Target, a 4Fe-4S dicluster domain-containing protein from Comamonadaceae: MPDHLSKRTAVLPVIARNLCTGCGWCVAACPDHLLVLEVDGQRRKAAELPRPELCPGCGKCLPVCNFRAIRLVKRSAQVPAGGP

Starting antibody Fv, numbered sequentially along its heavy (H:) and light (L:) chains: VH: QVQLQQSGAEVKKPGSSVKVSCKASGGSSNSPYISWVRQAPGQGLEWMGGIFITRGAPNYAQKFQGRVTITADESTSTAYMELSSLRSEDTAVYYCAQEDYSFEALDYWGKGTLVTVSS VL: SYVLTQPPSASGTPGQRVAISCSGSNSNIGVLFVHWYQQLPGAAPKLLIYSDNSRASGVPDRFSGSNSGTSASLAISRLQSEDEADYYCAALDLGNYGWVFGGGTKVTVL

Modelled complex:
């Protein structure tokens, strides 16, 4: 029986800022309170993970994002800068 | 166990639109996400978009932005995909699939709806 | 064409091992999990392998998945006649924020 948490320590959520609306559902869903809303210089509010080393990779933020802006990325992988 | 029941096959003329339904039953998720994937004859799979049944906020693949409308009716647990301005290259089997939110895998698939576009 | 690259076909005799490659990029397979689907003739795709190497419920252990860098592989050991099908790799993609698929590999059992 597959366990969705069997790989959680190897992953970390990455937020696509251009899809994120800043709604805050993922911030509310994070049990360790690691996600925050951050406003950039162009008044674009988005979710952010400022201390990724503290994240256990539980993935609870994924199903609450209506815009599917959150991906579980492998920790050992190099994440491309920005979107297209 | 999740079951996805899709509406029947359709024959359409170029320039018209088609609306395909996908009724989800048997799952334990209180926020199921339904994706739409099409497959033209002899071709591979192409993701079109999806929707959370209970939240009504769709996501669209860029290729289909402006031509596809994805909606849901929570009371019947049914998702809908409407594709407008049909062309012959839109002839395909249109699948709905439910995602496992844990790893975003497309776990359960409907049987598909054949849409034929011909004059 | 397809964002992920698969060979169009592969074949073997019963009992042999067949492997199917899937090449992607650092916007999909290199940073995100790969999944594999089996599509029998006339049927909808069915989840076979998820999260790189985990077998879906009811999938025999002769099916296995692996990946390294931006490439993934599905292996079918002890090939059987019922394995004749099309196989697709899939991943989410950071660049287009949705699913990307390979073009499919038709496996023929000789």

All structures and effects described here were computed from models of the binding interface, not measured.

## Candidate 1: H:P32F and H:Y101N

H:P32 in CDR-H1 had no steady target contact, while H:Y101 in CDR-H3 packed on target P63. Changing both left predicted affinity about level, and the starting design remained the incumbent. H:F32 found no partner, and H:N101 only grazed target R8, L62 and P63.

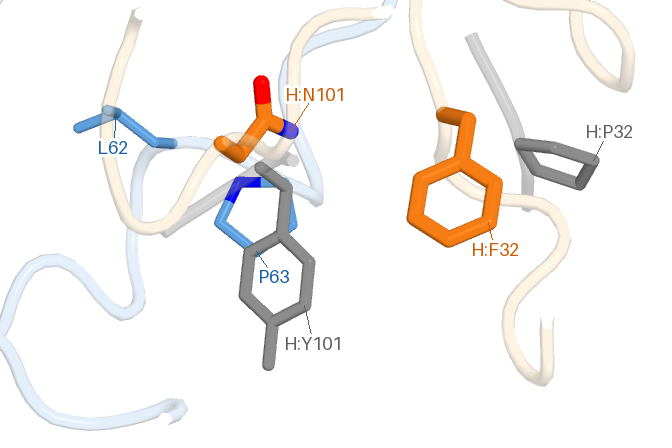
H:P32F and H:Y101N near target L62 and P63, with old side chains gray, new ones orange and target residues blue. These views use one predicted model apiece and draw its polar contacts as dashes; the description keeps to bonds found in a majority of the models.

## Candidate 2: H:F52G

H:F52 in CDR-H2 lay against target N66 and R68. With glycine there, predicted affinity rose, and this became the incumbent. H:G52 hardly reached N66, but the pose shifted: H:S31 and H:T54 hydrogen-bonded to N66, and H:A57 packed on target F67. L:L94 lost its packing on target R71, and L:Y97 its backbone hydrogen bond there. Removing the ring probably let the neighboring loops settle against the target.

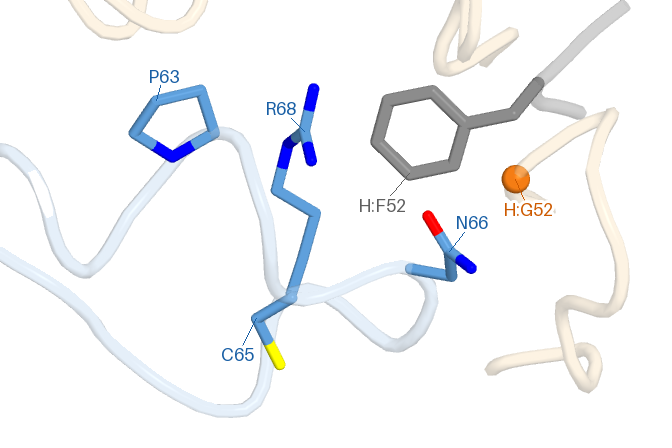
H:F52G with target P63, C65, N66 and R68.

## Candidate 3: H:Y101L

Leucine replaced the tyrosine resting on target P63. The predicted effect was neutral, so the incumbent stayed. H:L101 packed on the same proline, suggesting that this contact did not need an aromatic ring.

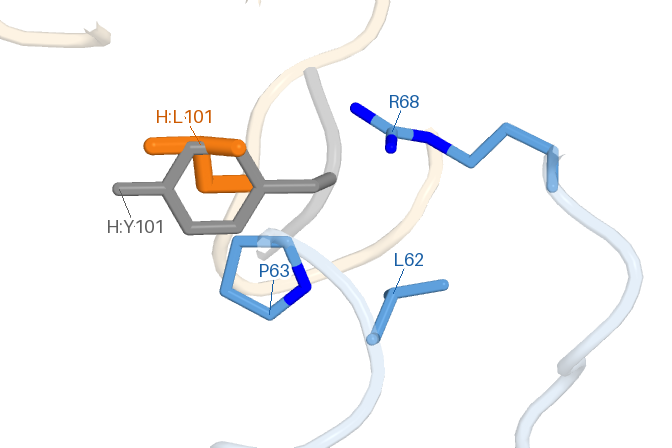
H:Y101L with target L62, P63 and R68.

## Candidate 4: H:E104Y

In the incumbent, H:E104 of CDR-H3 packed on target L62, R71 and L72, formed a salt bridge with R71 and hydrogen-bonded to the L72 backbone. The tyrosine variant was a poorer predicted binder and was dropped. It packed on target L62, R68 and I70 and bonded to the I70 backbone, but neither it nor H:E99 now paired with R71. The new packing apparently could not replace those charge pairs.

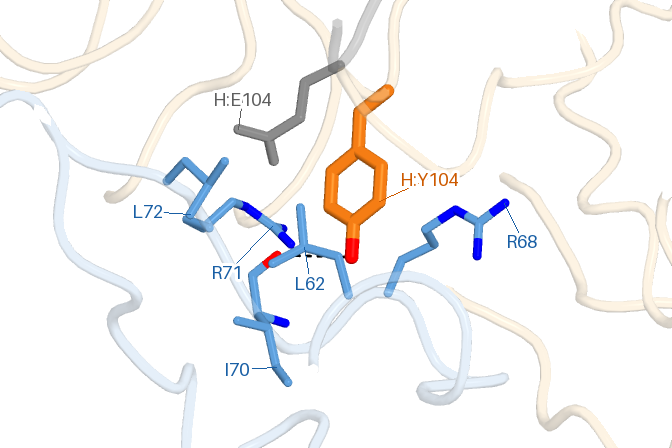
H:E104Y with target L62, R68, I70, R71 and L72.

## Candidate 5: L:V31R and L:Y97F

L:V31 in CDR-L1 touched target A77 and shared a backbone hydrogen bond with K74; L:Y97 in CDR-L3 packed on target A16 and L19. Together the changes had a positive predicted effect, giving a new incumbent. L:R31 kept the backbone bond and packed on target V73. L:F97 spread across target V14, I15, A16, L19, A69, I70 and R71. Losing the hydroxyl plausibly let the ring nestle into this largely nonpolar patch, though neither change was tested alone.

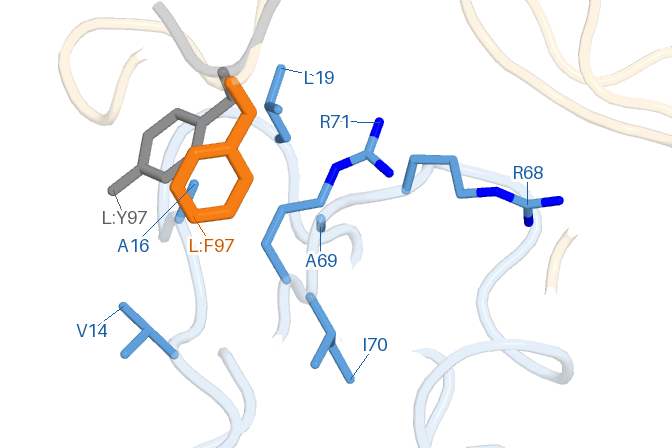
L:Y97F with target V14, A16, L19, R68, A69, I70 and R71.

## Candidate 6: H:S31D and H:Y101G

H:S31 in CDR-H1 hydrogen-bonded to target N66, and H:Y101 packed on target P63. Predicted affinity fell, and both changes were discarded. H:D31 merely brushed N66 and R68, as H:G101 did L62, P63 and R68. Either lost interaction could account for the decline.

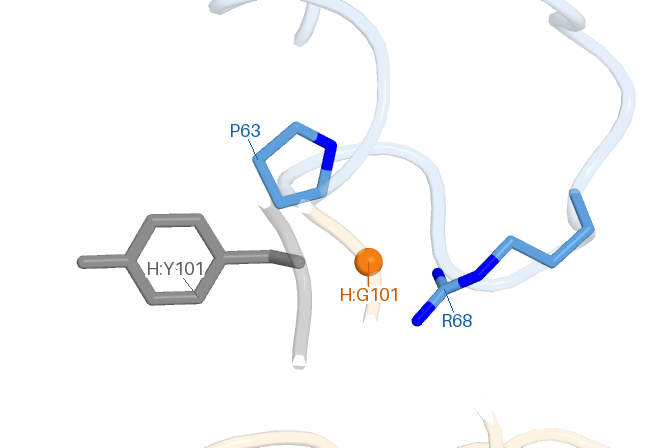
H:Y101G with target P63 and R68.

## Candidate 7: H:Y101N

The tyrosine on target P63 again became asparagine, this time as the only change. The result was a better predicted binder and took over as incumbent. H:N101 packed on P63, while H:E104 lost its hydrogen bond to the target L72 backbone, so the contacts do not explain the gain. Candidate 1 had differed in both its background and its accompanying change.

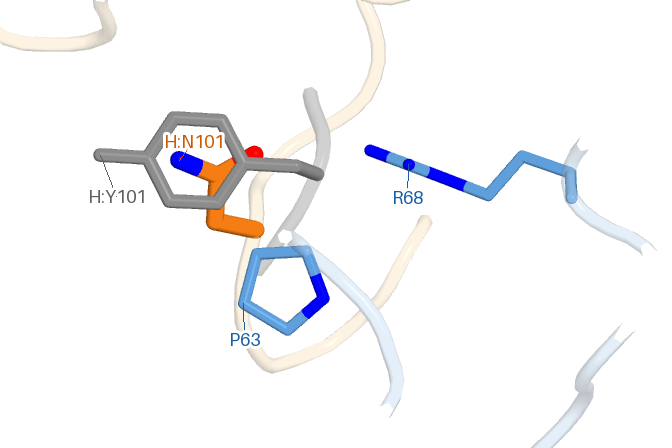
H:Y101N with target P63 and R68.

## Candidate 8: L:F97E

L:F97 covered the target patch around V14, A16, L19 and I70. Glutamate sent predicted affinity sharply down and was rejected. It hydrogen-bonded to target N18 and retained packing only on L19, while H:E99 and H:E104 lost their salt bridges to target R71. A charged group probably suited this nonpolar surface badly, and the ring may also have steadied the neighboring contacts.

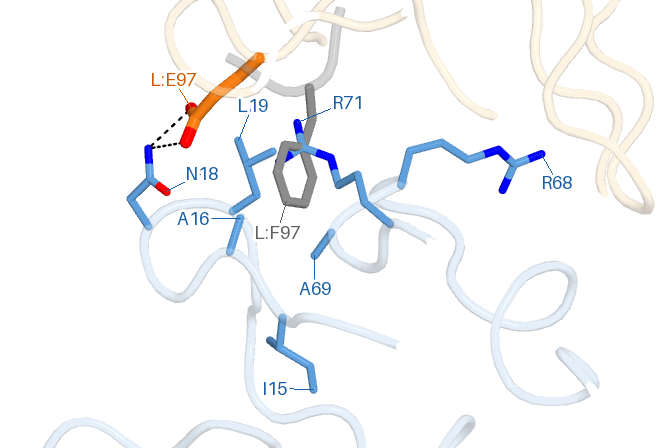
L:F97E with target I15, A16, N18, L19, R68, A69 and R71.

## Candidate 9: L:L92D

L:L92 in CDR-L3 packed against target R71. The predicted effect of aspartate was negative, and leucine was retained. L:D92 formed salt bridges with target R68 and R71, but H:E99 lost its bridge to R71 and H:E104 its packing on L72. The extra acid seems to have competed with an existing partner for the arginine.

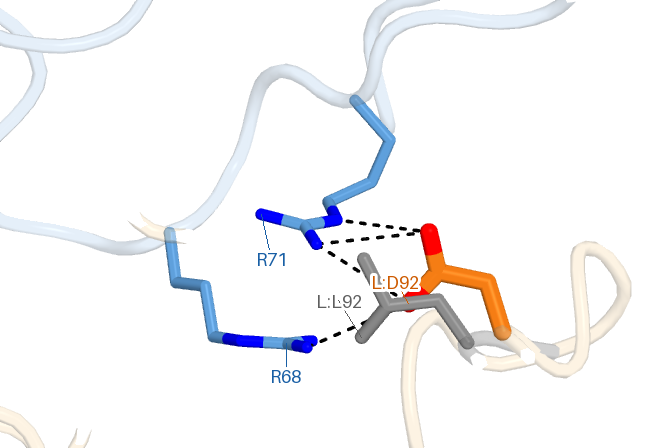
L:L92D with target R68 and R71.

## Candidate 10: L:Y50F

The framework residue L:Y50 had no lasting contact with the target. Predicted affinity barely moved, leaving the incumbent in place. Phenylalanine made no steady contact either, and the hydroxyl appeared dispensable.

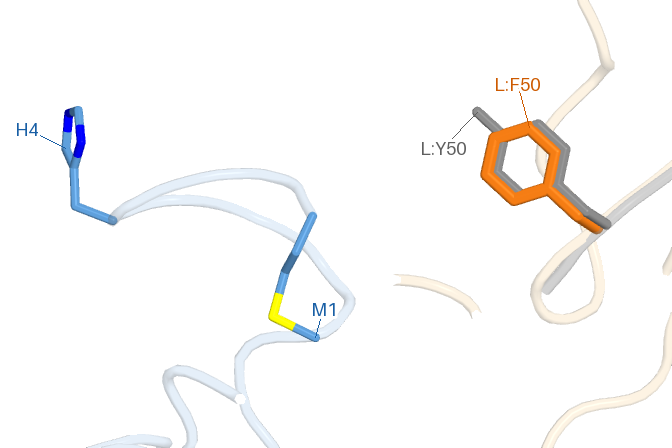
L:Y50F with target M1 and H4.

## Candidate 11: L:R31L

L:R31 packed on target V73 and bonded backbone to backbone with K74. Leucine gave a comparable predicted binder, and arginine stayed. The backbone bond survived, and L:L94 picked up packing on V73. A main-chain interaction can tolerate different side chains, which hints, without proving it, that L:Y97F mattered more in candidate 5.

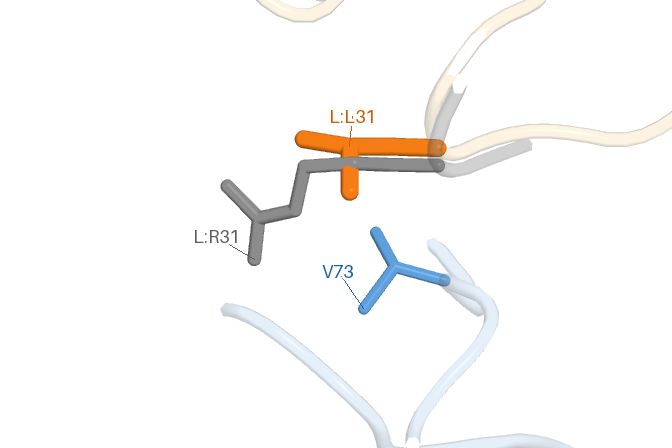
L:R31L with target V73.

## Candidate 12: L:Y50L

Leucine replaced L:Y50, which had no steady target partner. Predicted affinity declined, so the change was set aside. L:L50 touched target M1 and H:S31 gained a backbone hydrogen bond with target R68, but L:R31 came off V73. Since phenylalanine was tolerated, an aromatic ring here may support the nearby loops.

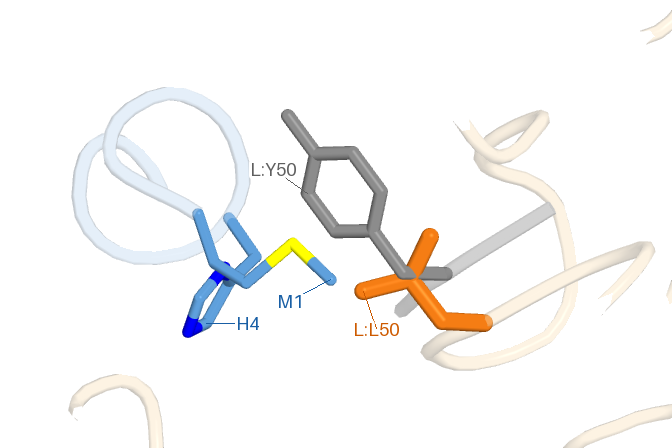
L:Y50L with target M1 and H4.

## Candidate 13: H:E104H

H:E104 packed on target L62 and L72 and paired with R71. Histidine made a much poorer predicted binder and was not kept. It touched L62 and R71 without a salt bridge. H:N101 gained a hydrogen bond to target R68, but H:T54 let go of N66, H:A57 of F67 and L:F97 of I15. Removing the negative charge probably unsettled the wider interface.

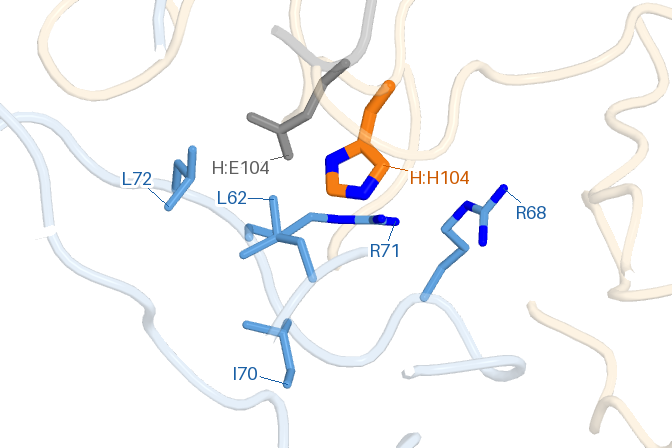
H:E104H with target L62, R68, I70, R71 and L72.

## Candidate 14: H:N59G and L:F97Q

H:N59 in CDR-H2 touched target L19, part of the patch under L:F97. The predicted effect was strongly negative, and the incumbent held. H:G59 made no steady contact, and L:Q97, like glutamate before it, hydrogen-bonded to target N18 and packed only on L19. That resemblance points to the missing ring, although the glycine may have contributed.

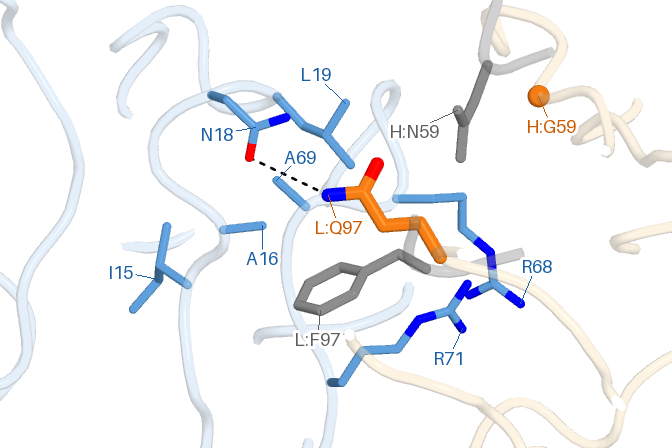
L:F97Q and H:N59G with target I15, A16, N18, L19, R68, A69 and R71.

## Candidate 15: H:N101Y and H:E104D

H:N101 rested on target P63, while H:E104 bridged to R71 and packed on L62 and L72. Predicted affinity dropped, and neither change was adopted. H:Y101 still touched P63; H:D104 kept the salt bridge but lost the packing. Glutamate's extra length may matter, but this candidate also reversed the favorable change of candidate 7, so aspartate's share is uncertain.

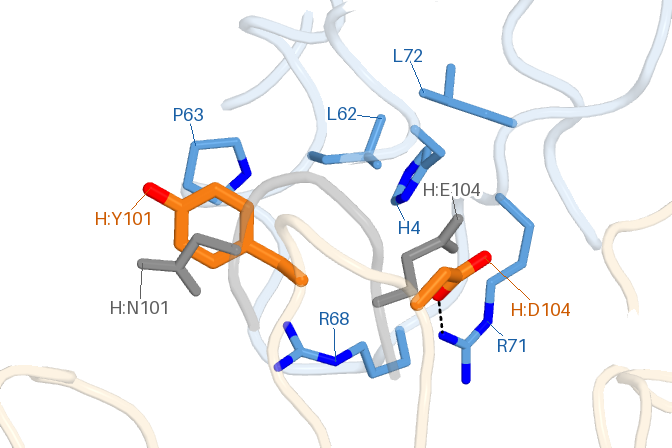
H:N101Y and H:E104D with target H4, L62, P63, R68, R71 and L72.

## Candidate 16: H:E104Y

Tyrosine again replaced the glutamate that engaged target L62, R71 and L72, now in the later incumbent. Predicted affinity fell steeply, and glutamate stayed. H:Y104 packed only on target H4. Unlike in candidate 4, it did not even hold L62, which may explain the larger loss.

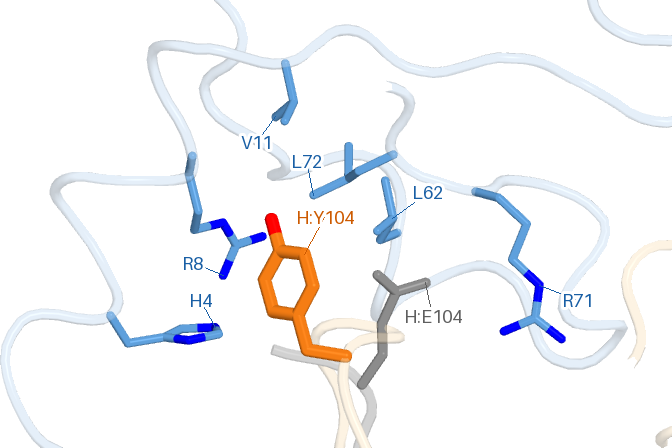
H:E104Y with target H4, R8, V11, L62, R71 and L72.

## Candidate 17: L:L92H

Histidine took the place of the leucine lying against target R71. This was a poorer predicted binder and was not carried forward. L:H92 packed on R71 and hydrogen-bonded to it, yet H:E104 lost its packing on target L72, as it had with L:L92D. A polar partner here may disturb the arrangement around the arginine.

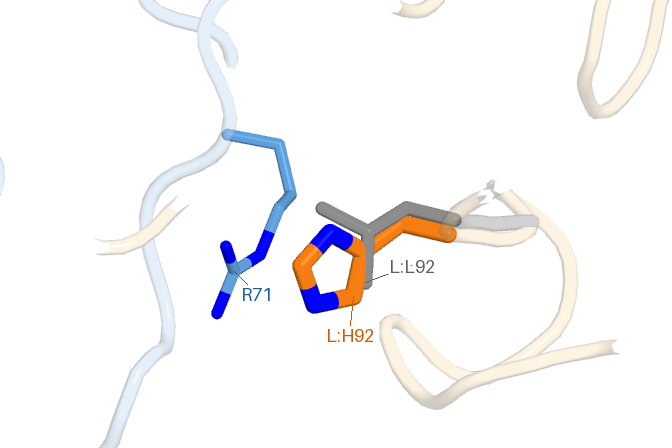
L:L92H with target R71.

## Candidate 18: L:R55V

L:R55 in CDR-L2 had no steady target contact. The predicted effect was negligible, and the incumbent stood. Valine made no contact either, consistent with a position outside the interface.

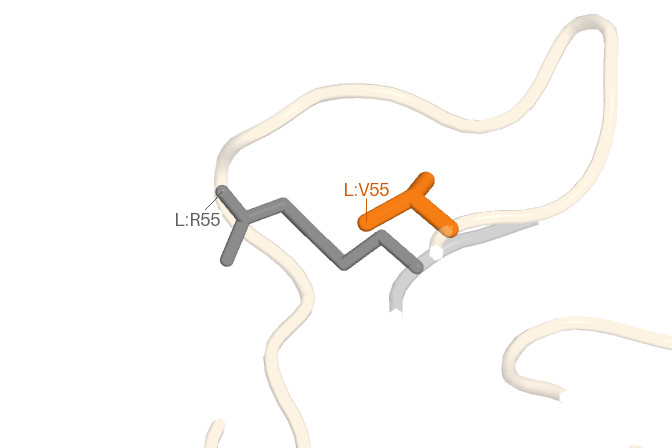
L:R55V, with no target residue close enough to be drawn.

## What the predictions favor

The best design was candidate 7, which carried H:F52G, H:Y101N, L:V31R and L:Y97F. It was a far better predicted binder than the start, with a confidently modelled interface.

Final sequence: VH: QVQLQQSGAEVKKPGSSVKVSCKASGGSSNSPYISWVRQAPGQGLEWMGGIGITRGAPNYAQKFQGRVTITADESTSTAYMELSSLRSEDTAVYYCAQEDNSFEALDYWGKGTLVTVSS VL: SYVLTQPPSASGTPGQRVAISCSGSNSNIGRLFVHWYQQLPGAAPKLLIYSDNSRASGVPDRFSGSNSGTSASLAISRLQSEDEADYYCAALDLGNFGWVFGGGTKVTVL

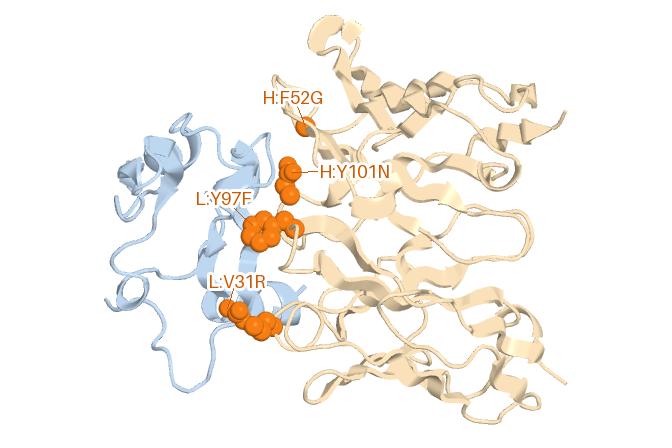
The final complex, with the target pale blue, the binder pale orange and side chains that differ from the start as orange spheres.

The predictions favored acidic partners for the target's arginines: H:E99 paired with R68 and R71, and H:E104 paired with R71 while packing on L62 and L72. They also favored phenylalanine at L:97, over the nonpolar patch around target V14, A16, L19 and I70, and leucine at L:92 beside R71.

Around these, glycine at H:52 was preferred to phenylalanine, apparently making room for contacts with target N66 and F67, and asparagine did best at H:101 against P63. L:31 bonded to target K74 through its backbone and tolerated different side chains, while L:D52 supplied a salt bridge to the same lysine.

The models argued against tyrosine or histidine at H:104, trading the L:97 ring for a polar or charged side chain, placing polar groups at L:92, and swapping the L:50 ring for leucine. New hydrogen bonds and salt bridges did not raise predicted affinity when they came at the expense of the network around target R71.